A tyrosine on one of the target's helices was the most distinctive residue of the site, with nonpolar side chains on one hand and charged ones on the other. The target was a DUF2285 domain-containing protein from Acetobacteraceae, and the binder was a nanobody of 115 residues. All structures and effects on binding described here were computed rather than measured.

Target sequence: MRPAPRTAHAPRFGSIAAAEPFRSAEEAWLWTMAALIARRDGARVTAGKGEKVRPCEPDDVIKCLDRLYRQRRIDLIHARVMRVWGERGAAPDPRHASERADHAQWREAMNRLEWPLRVKGIVA

Starting nanobody: QLQLVESGGGLVQAGGSMRLSCAASRNIGLYEMGWHRQAPGKQRELVAKIEDEKTDYADSVKGRFTISRDNTKNTVYLQMNSLKVEDTAVYYCAATHLFTGETYWGQGTQVTVSS

Predicted structure:
Amino acid sequence: MRPAPRTAHAPRFGSIAAAEPFRSAEEAWLWTMAALIARRDGARVTAGKGEKVRPCEPDDVIKCLDRLYRQRRIDLIHARVMRVWGERGAAPDPRHASERADHAQWREAMNRLEWPLRVKGIVA
Amino acid sequence: QLQLVESGGGLVQAGGSMRLSCAASRNIGLYEMGWHRQAPGKQRELVAKIEDEKTDYADSVKGRFTISRDNTKNTVYLQMNSLKVEDTAVYYCAATHLFTGETYWGQGTQVTVSS
Repeated sequence: MRPAPRTAHAPRFGSIAAAEPFRSAEEAWLWTMAALIARRDGARVTAGKGEKVRPCEPDDVIKCLDRLYRQRRIDLIHARVMRVWGERGAAPDPRHASERADHAQWREAMNRLEWPLRVKGIVA
Repeated sequence: QLQLVESGGGLVQAGGSMRLSCAASRNIGLYEMGWHRQAPGKQRELVAKIEDEKTDYADSVKGRFTISRDNTKNTVYLQMNSLKVEDTAVYYCAATHLFTGETYWGQGTQVTVSS
């Protein structure tokens, strides 16, 4: 027996096999930075091939940050920490004393980014 | 896609002054703004940069050049005083995104200092 036909209640872009929201703002940000670094380095990376399809482009995450910054919800210290650790491809580890202050700033930034990304369906 | 357009370049006598402008297509408060220059046969070098209100200058221009910005006009300026022949170069505006580090460049404006 064939399964029942699927009905289109919303645009079918990103059907079950095609798009998966991020689990957290942290995952979304690290993914965003990885994608931008690959773009900057001239496509040595086959971005998107064999990877999960996401419901956004990197620029969509950046627009949320731009808005938060203009609203004074995040500041230059947050931006520096997000940039530095985003370039490294990992969150700061609070178990290392030298990373603990950065971890506090990182967590605050991720907490403030979380809801805007959920509103856009970028984060589940 | 931030677009940057420089203006204000031209010919000036040594000892003179000139002001460069860089108009941005979007709000510049999200970017570290800077001026670079490239003289013939040389590598492009940083001249000045501004992040929020913090400025930094190349040693060769300290005391003579001033970077500033007007966020309401999305414009960055380079005031160049006491110009020397060695300041002759194409000057480029640059913007580096605070969160991502991505850098955007203008097309450049020629500054020629004659003796």

Numbering ran sequentially along each chain, without an antibody scheme. In the starting model, the tyrosine, target Y69, met binder L30 from CDR1 and L98 and F99 from CDR3. The rest of the interface also came from CDR3, where H97 hydrogen-bonded to target D66, T100 rested on a nonpolar patch, and E102 formed a salt bridge with target R39.

## Mutant 1: T100->F

The change T100->F in CDR3 was predicted to weaken binding relative to the starting design. Phenylalanine kept the threonine's contacts with target M33, L36 and I62 and added a backbone hydrogen bond to target R40. Binder L30 gained target L65, but F99 lost target Y69 and E102 lost target L36, suggesting that the replacement disturbed its neighbours in the loop.

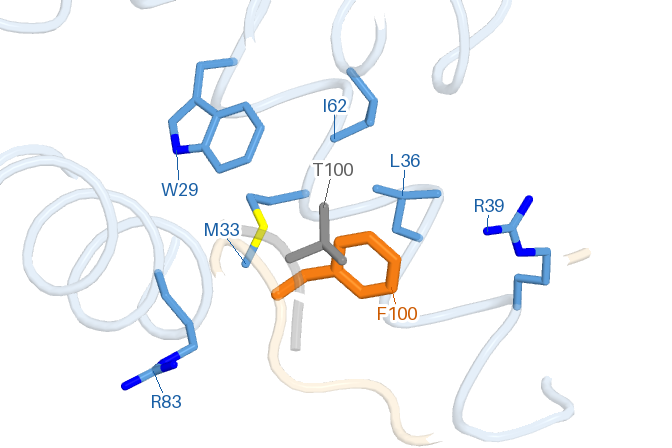
T100->F, with the old side chain in gray, the new one in orange, and target residues including M33, L36 and I62 in blue. Dashes in these pictures mark polar contacts in a single prediction; the discussion ignores those that don't recur across predictions.

## Mutant 2: D52->N

Predicted affinity was lower with D52->N in CDR2. The aspartate had only grazed target L76, and the asparagine made similarly faint contact with target Y69 and L76. The change removed a negative charge while preserving shape, so the charge may have mattered, but these marginal contacts did not explain the result.

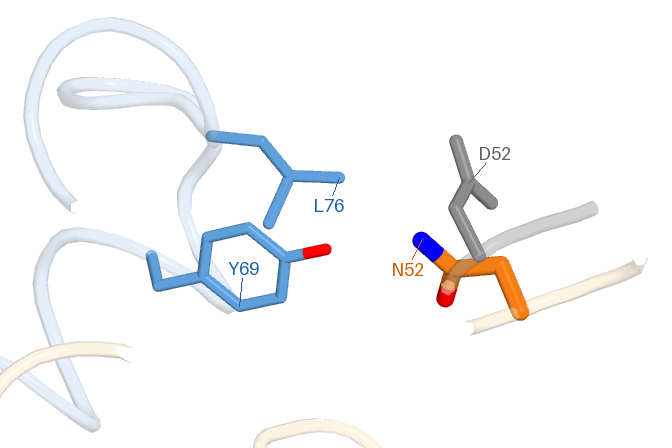
D52->N beside target Y69 and L76.

## Mutant 3: F99->H

The CDR3 mutant F99->H was predicted to bind worse. Phenylalanine had sat in a pocket lined by target W29, L65, Y69, I74, A79 and M82. Histidine stayed there but no longer reached Y69 or I74, while binder N27 picked up target R70. A smaller, more polar ring was probably a poorer match for this largely hydrophobic lining.

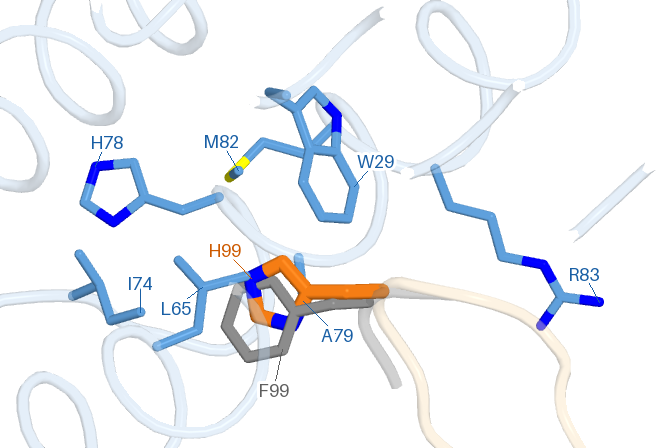
F99->H among target W29, L65, I74, A79 and M82.

## Mutant 4: T100->E

Introducing an acid with T100->E lowered predicted affinity. Glutamate retained target L36 and I62, lost M33, and brought its negative charge close to target D59. The nanobody shifted, with its F99 exchanging target Y69 and I74 for I62 and R83. Repulsion between the carboxylates was a plausible cause of the movement.

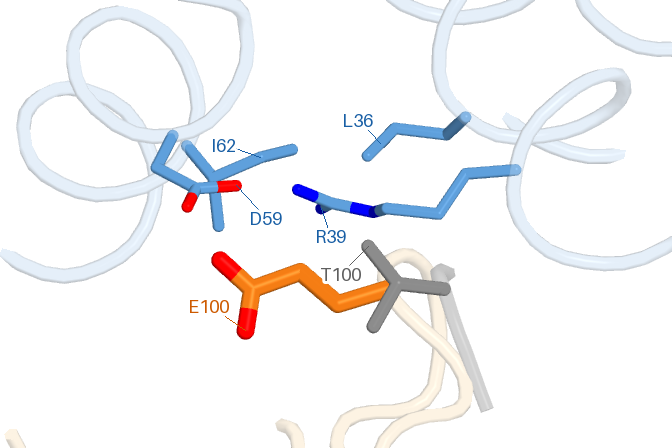
T100->E near target L36, R39, D59 and I62, with the old binder laid onto the new pose.

## Mutant 5: G29->F

In CDR1, G29->F was predicted to weaken binding. Where glycine had scarcely reached target Y69, the new ring lay against target Y69, D75 and L76. The binder moved and its E51 gained a salt bridge with target R83, but L30 and F99 both left target Y69, and H97 lost its hydrogen bond to target D66. The added contacts apparently did not repay those they displaced.

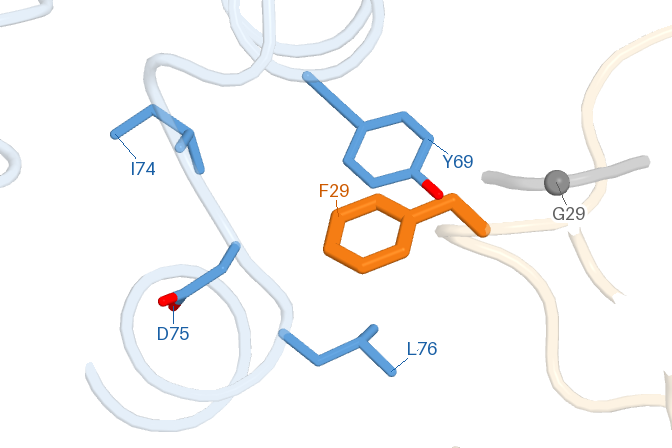
G29->F with target Y69, I74, D75 and L76.

## Mutant 6: T100->I

With T100->I, the nanobody was predicted to bind worse than the starting design. Isoleucine branches at the same carbon as threonine, but is larger and lacks the hydroxyl. It touched target M33 and L36 but lost I62, and binder E102 came away from target L36. Greater hydrophobicity did not seem to give a closer fit to this patch.

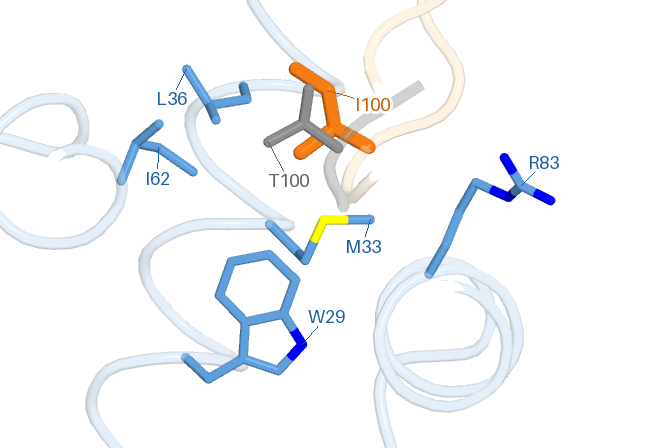
T100->I facing target W29, M33, L36 and I62.

## Mutant 7: E51->I

The change E51->I in CDR2 was predicted to strengthen binding. Glutamate had merely brushed target L76, whereas isoleucine packed against it. Next door, binder D52 gained a hydrogen bond to target Y69, and binder L30 reached target R70. A leucine offers a carboxylate no polar partner, so a branched hydrocarbon was probably the more suitable neighbour. This mutant became the best design so far, and I51 was carried forward.

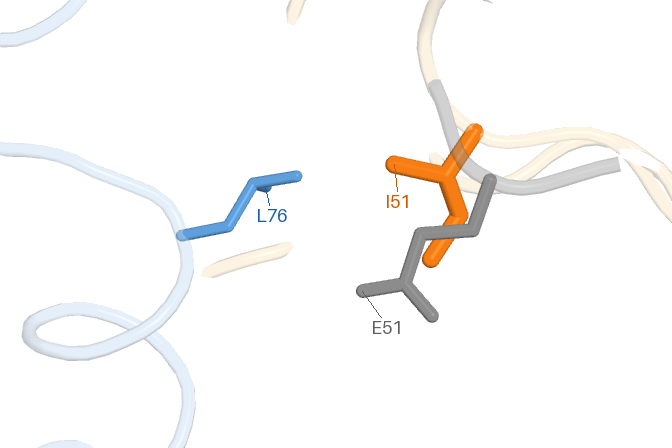
E51->I next to target L76.

## Mutant 8: K54->S

Made on the I51 design, K54->S left predicted affinity essentially unchanged. Neither lysine nor serine held a lasting contact with the target at this CDR2 position, consistent with its indifference to the loss of length and charge. The change was not kept.

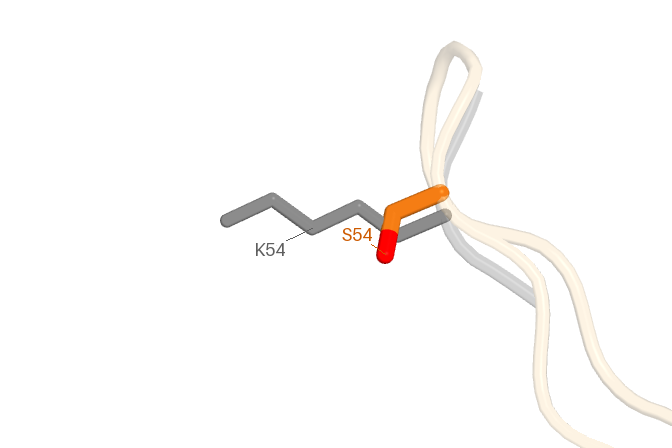
K54->S, with no target residue close enough to be drawn.

## Mutant 9: T100->V

The T100->V mutant was predicted to bind worse than the best design so far. In that design, threonine touched target L36 and I62; valine touched M33 and L36 instead. Binder E102 traded its salt bridge with target R39 for contact with R40, and binder L30 lost target R70. Because valine is nearly threonine's shape, with a methyl replacing the hydroxyl, the result suggested a role for that polar group, although no hydrogen bond from it to the target was seen.

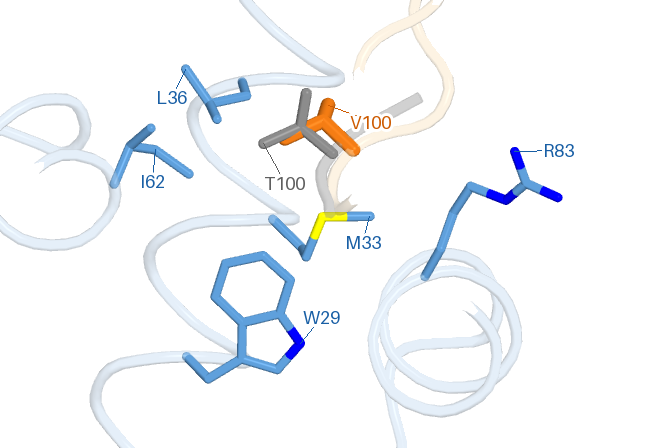
T100->V alongside target W29, M33, L36 and I62.

## Mutant 10: T96->E

Predicted binding stayed about the same after T96->E in CDR3. Threonine had been almost out of reach of target R83, while glutamate lay against it and formed a salt bridge. Meanwhile, binder H97 lost its hydrogen bond to target D66, and L30 lost target R70. Gain and loss may have cancelled, and T96 was retained.

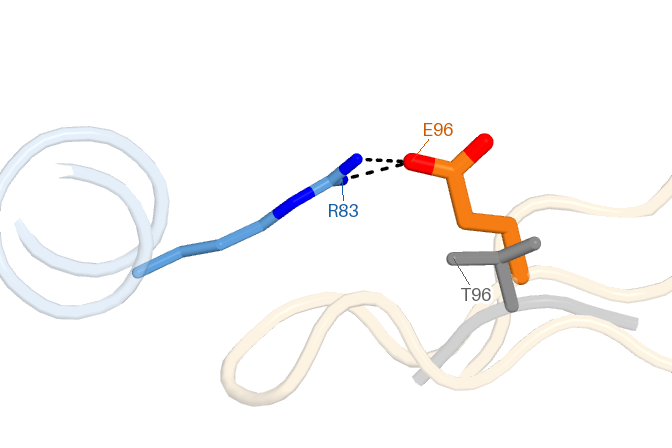
T96->E beside target R83.

## Mutant 11: T100->W

Predicted affinity was lower for T100->W. The indole spread over target M33, L36 and R40 but gave up the threonine's contact with I62. Binder E102 again moved against target R40 and lost its salt bridge with R39. As with valine, the replacement appeared to cost the loop useful contacts, despite the much larger surface it offered.

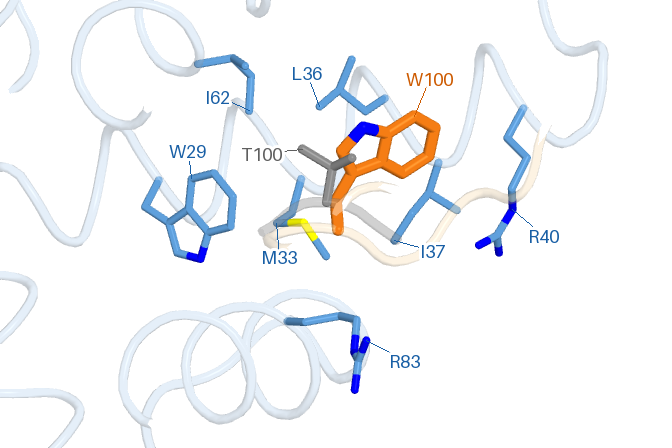
T100->W among target M33, L36, I37, R40 and I62.

## Mutant 12: T100->E with I51

Repeated on the I51 design, T100->E was again predicted to weaken binding. Glutamate kept target I62, lost L36 and approached the like charge of D59. The pose shifted, separating binder I51 from target L76 and breaking the hydrogen bond from binder D52 to target Y69. A charge mismatch in CDR3 thus seemed able to undo contacts as far away as CDR2.

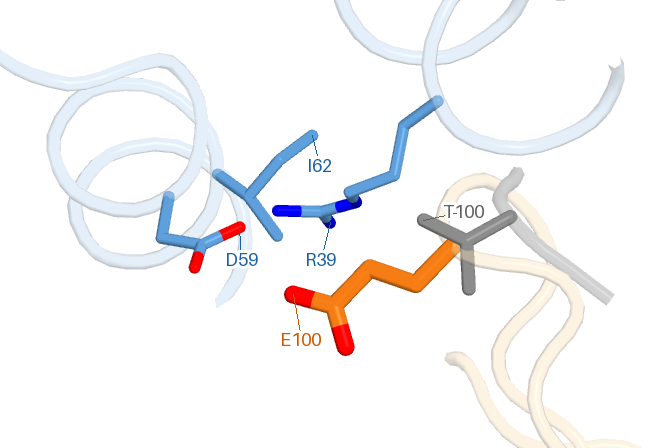
T100->E near target R39, D59 and I62, with the old binder superimposed on the new pose.

## Mutant 13: T100->L

The nanobody carrying T100->L was predicted to bind worse. Leucine preserved the contacts with target L36 and I62 and added M33. Elsewhere, despite some new packing by binder D52 and E102, H97 lost its hydrogen bond to target D66, F99 lost target Y69, and L30 lost target R70. The cost probably lay in these wider rearrangements, since the local packing survived.

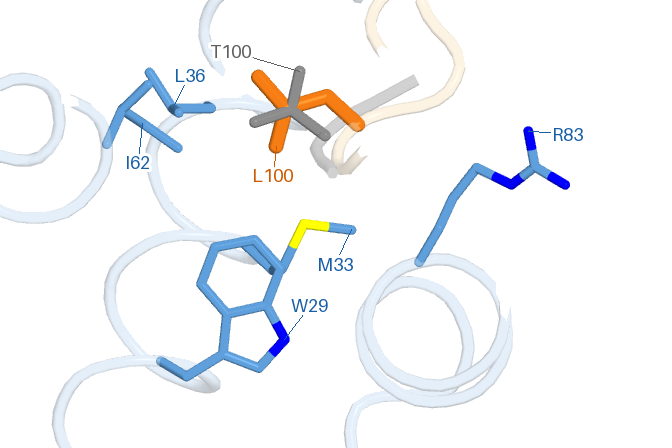
T100->L with target W29, M33, L36 and I62.

## Mutant 14: F99->W

Enlarging the ring with F99->W gave a lower predicted affinity. Tryptophan kept most of the pocket, exchanged target W29 for I62, and hydrogen-bonded to target D66. Binder L98 also gained contacts with target A79 and R83. However, binder H97 lost its own bond to D66, T100 left target I62, and E102 lost its salt bridge with target R39. The pocket seemed to admit the larger ring only at the expense of the surrounding loop.

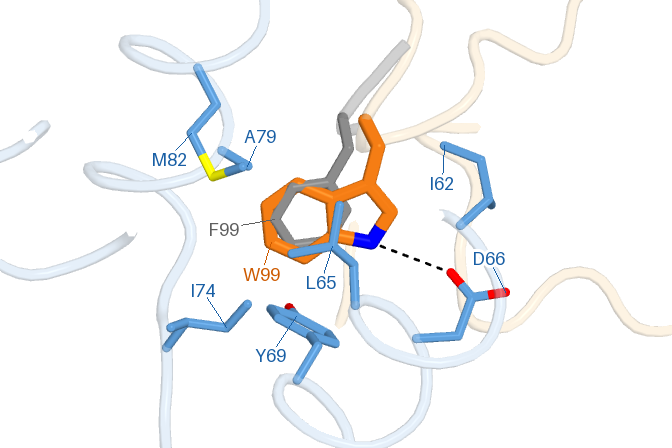
F99->W among target I62, L65, D66, Y69, I74, A79 and M82.

## Mutant 15: H97->Y

The CDR3 change H97->Y was predicted to weaken binding. Tyrosine, like histidine, hydrogen-bonded to target D66, and it also leaned on target I62. Binder T100, however, lost target L36 and I62, and L30 lost target R70. The longer ring may have crowded the threonine off its patch.

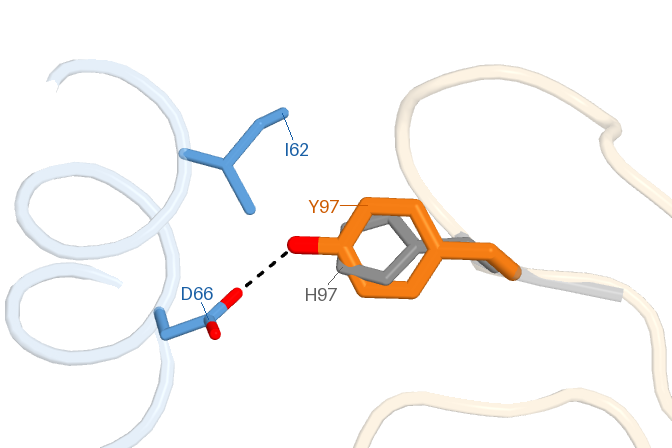
H97->Y beside target I62 and D66.

## Mutant 16: L30->S

With L30->S in CDR1, the nanobody was predicted to bind far better. Leucine had lain across target D66, Y69 and R70, whereas serine sat against D66 and hydrogen-bonded to it. Binder R26 now formed salt bridges with target D59 and D66, and D52 packed against target Y69, although E102 lost its salt bridge with target R39. A small hydrogen-bond donor probably suited the carboxylate better than a hydrocarbon did, and may have let CDR1 settle closer to the acidic surface. This mutant, carrying S30 and I51, became the best design so far.

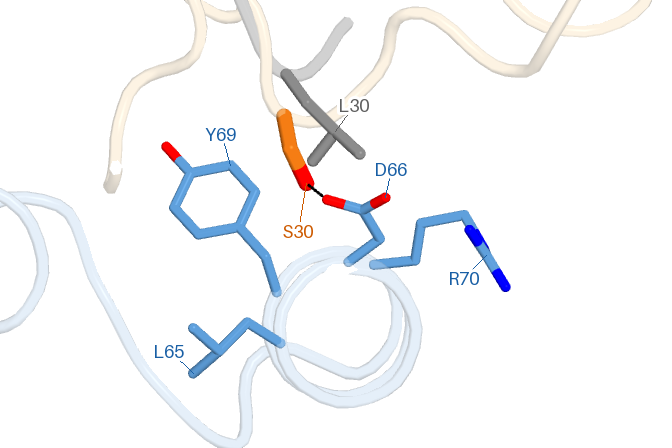
L30->S facing target L65, D66, Y69 and R70.

## Mutant 17: L98->I

Against this new background, L98->I in CDR3 made little difference to predicted affinity. Isoleucine kept target Y69 and L76 and added A79. Binder R26 lost its salt bridges, and S30 no longer packed against target D66. Either isomer appeared adequate for this nonpolar surface, and L98 was kept.

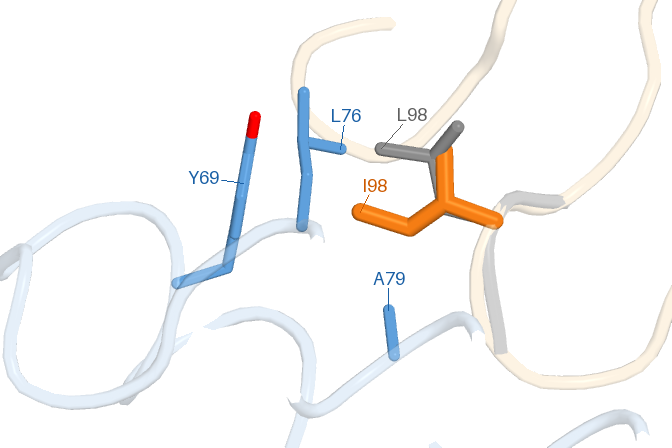
L98->I with target Y69, L76 and A79.

## Mutant 18: G101->N

The CDR3 mutant G101->N was predicted to bind about as well as the best design so far. Glycine had only skimmed target R83; asparagine rested against it, and binder L98 gained a backbone hydrogen bond to the same arginine. The contacts did not explain why these additions brought no clear benefit, and the change was not carried forward.

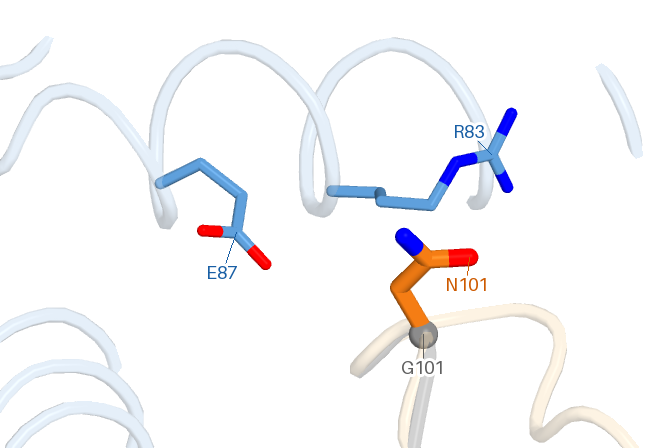
G101->N near target R83 and E87.

## Mutant 19: R26->K

Predicted affinity was much the same with R26->K in CDR1, and the change was not kept. Arginine had formed salt bridges with target D59 and D66, while lysine made no persistent contact. Those bridges may therefore have contributed little, as is common for ion pairs that compete with water.

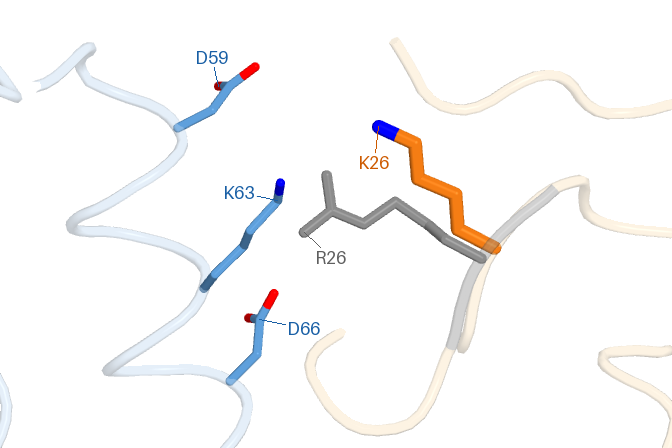
R26->K alongside target D59, K63 and D66.

## The resulting design

The best design overall combined E51->I with L30->S. It was predicted to bind far better than the starting nanobody, and its interface was modelled with confidence.

Final nanobody: QLQLVESGGGLVQAGGSMRLSCAASRNIGSYEMGWHRQAPGKQRELVAKIIDEKTDYADSVKGRFTISRDNTKNTVYLQMNSLKVEDTAVYYCAATHLFTGETYWGQGTQVTVSS

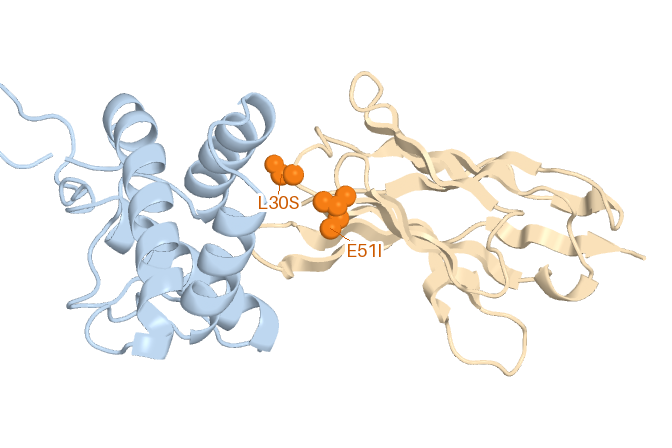
The whole final complex, with the target in pale blue, the binder in pale orange, and the side chains changed by L30->S and E51->I as orange spheres.

The predictions favored a hydrophobic core supplied by CDR3. At binder position 99, phenylalanine suited the pocket of target W29, L65, Y69, I74, A79 and M82 better than histidine or tryptophan. Position 98 accepted leucine or isoleucine against target Y69 and L76, and position 97 favored histidine over tyrosine as a partner for target D66. At position 100, which finally lay against target W29, M33, L36 and I62, the small, polar, uncharged threonine outranked every replacement tried, despite its nonpolar surroundings.

Around that core, the predictions favored a small hydrogen-bond donor at binder position 30, facing target D66, and an aliphatic side chain at 51, against target L76. Aspartate was preferred to asparagine at 52, and in the final model it hydrogen-bonded to target Y69 and formed a salt bridge with target R72. Binder positions 26, 54, 96 and 101 tolerated the changes tried. The models argued against an acid near target D59, a bulky ring at binder position 29, and side chains that gained contacts of their own while drawing CDR3 away from target I62, D66 and Y69.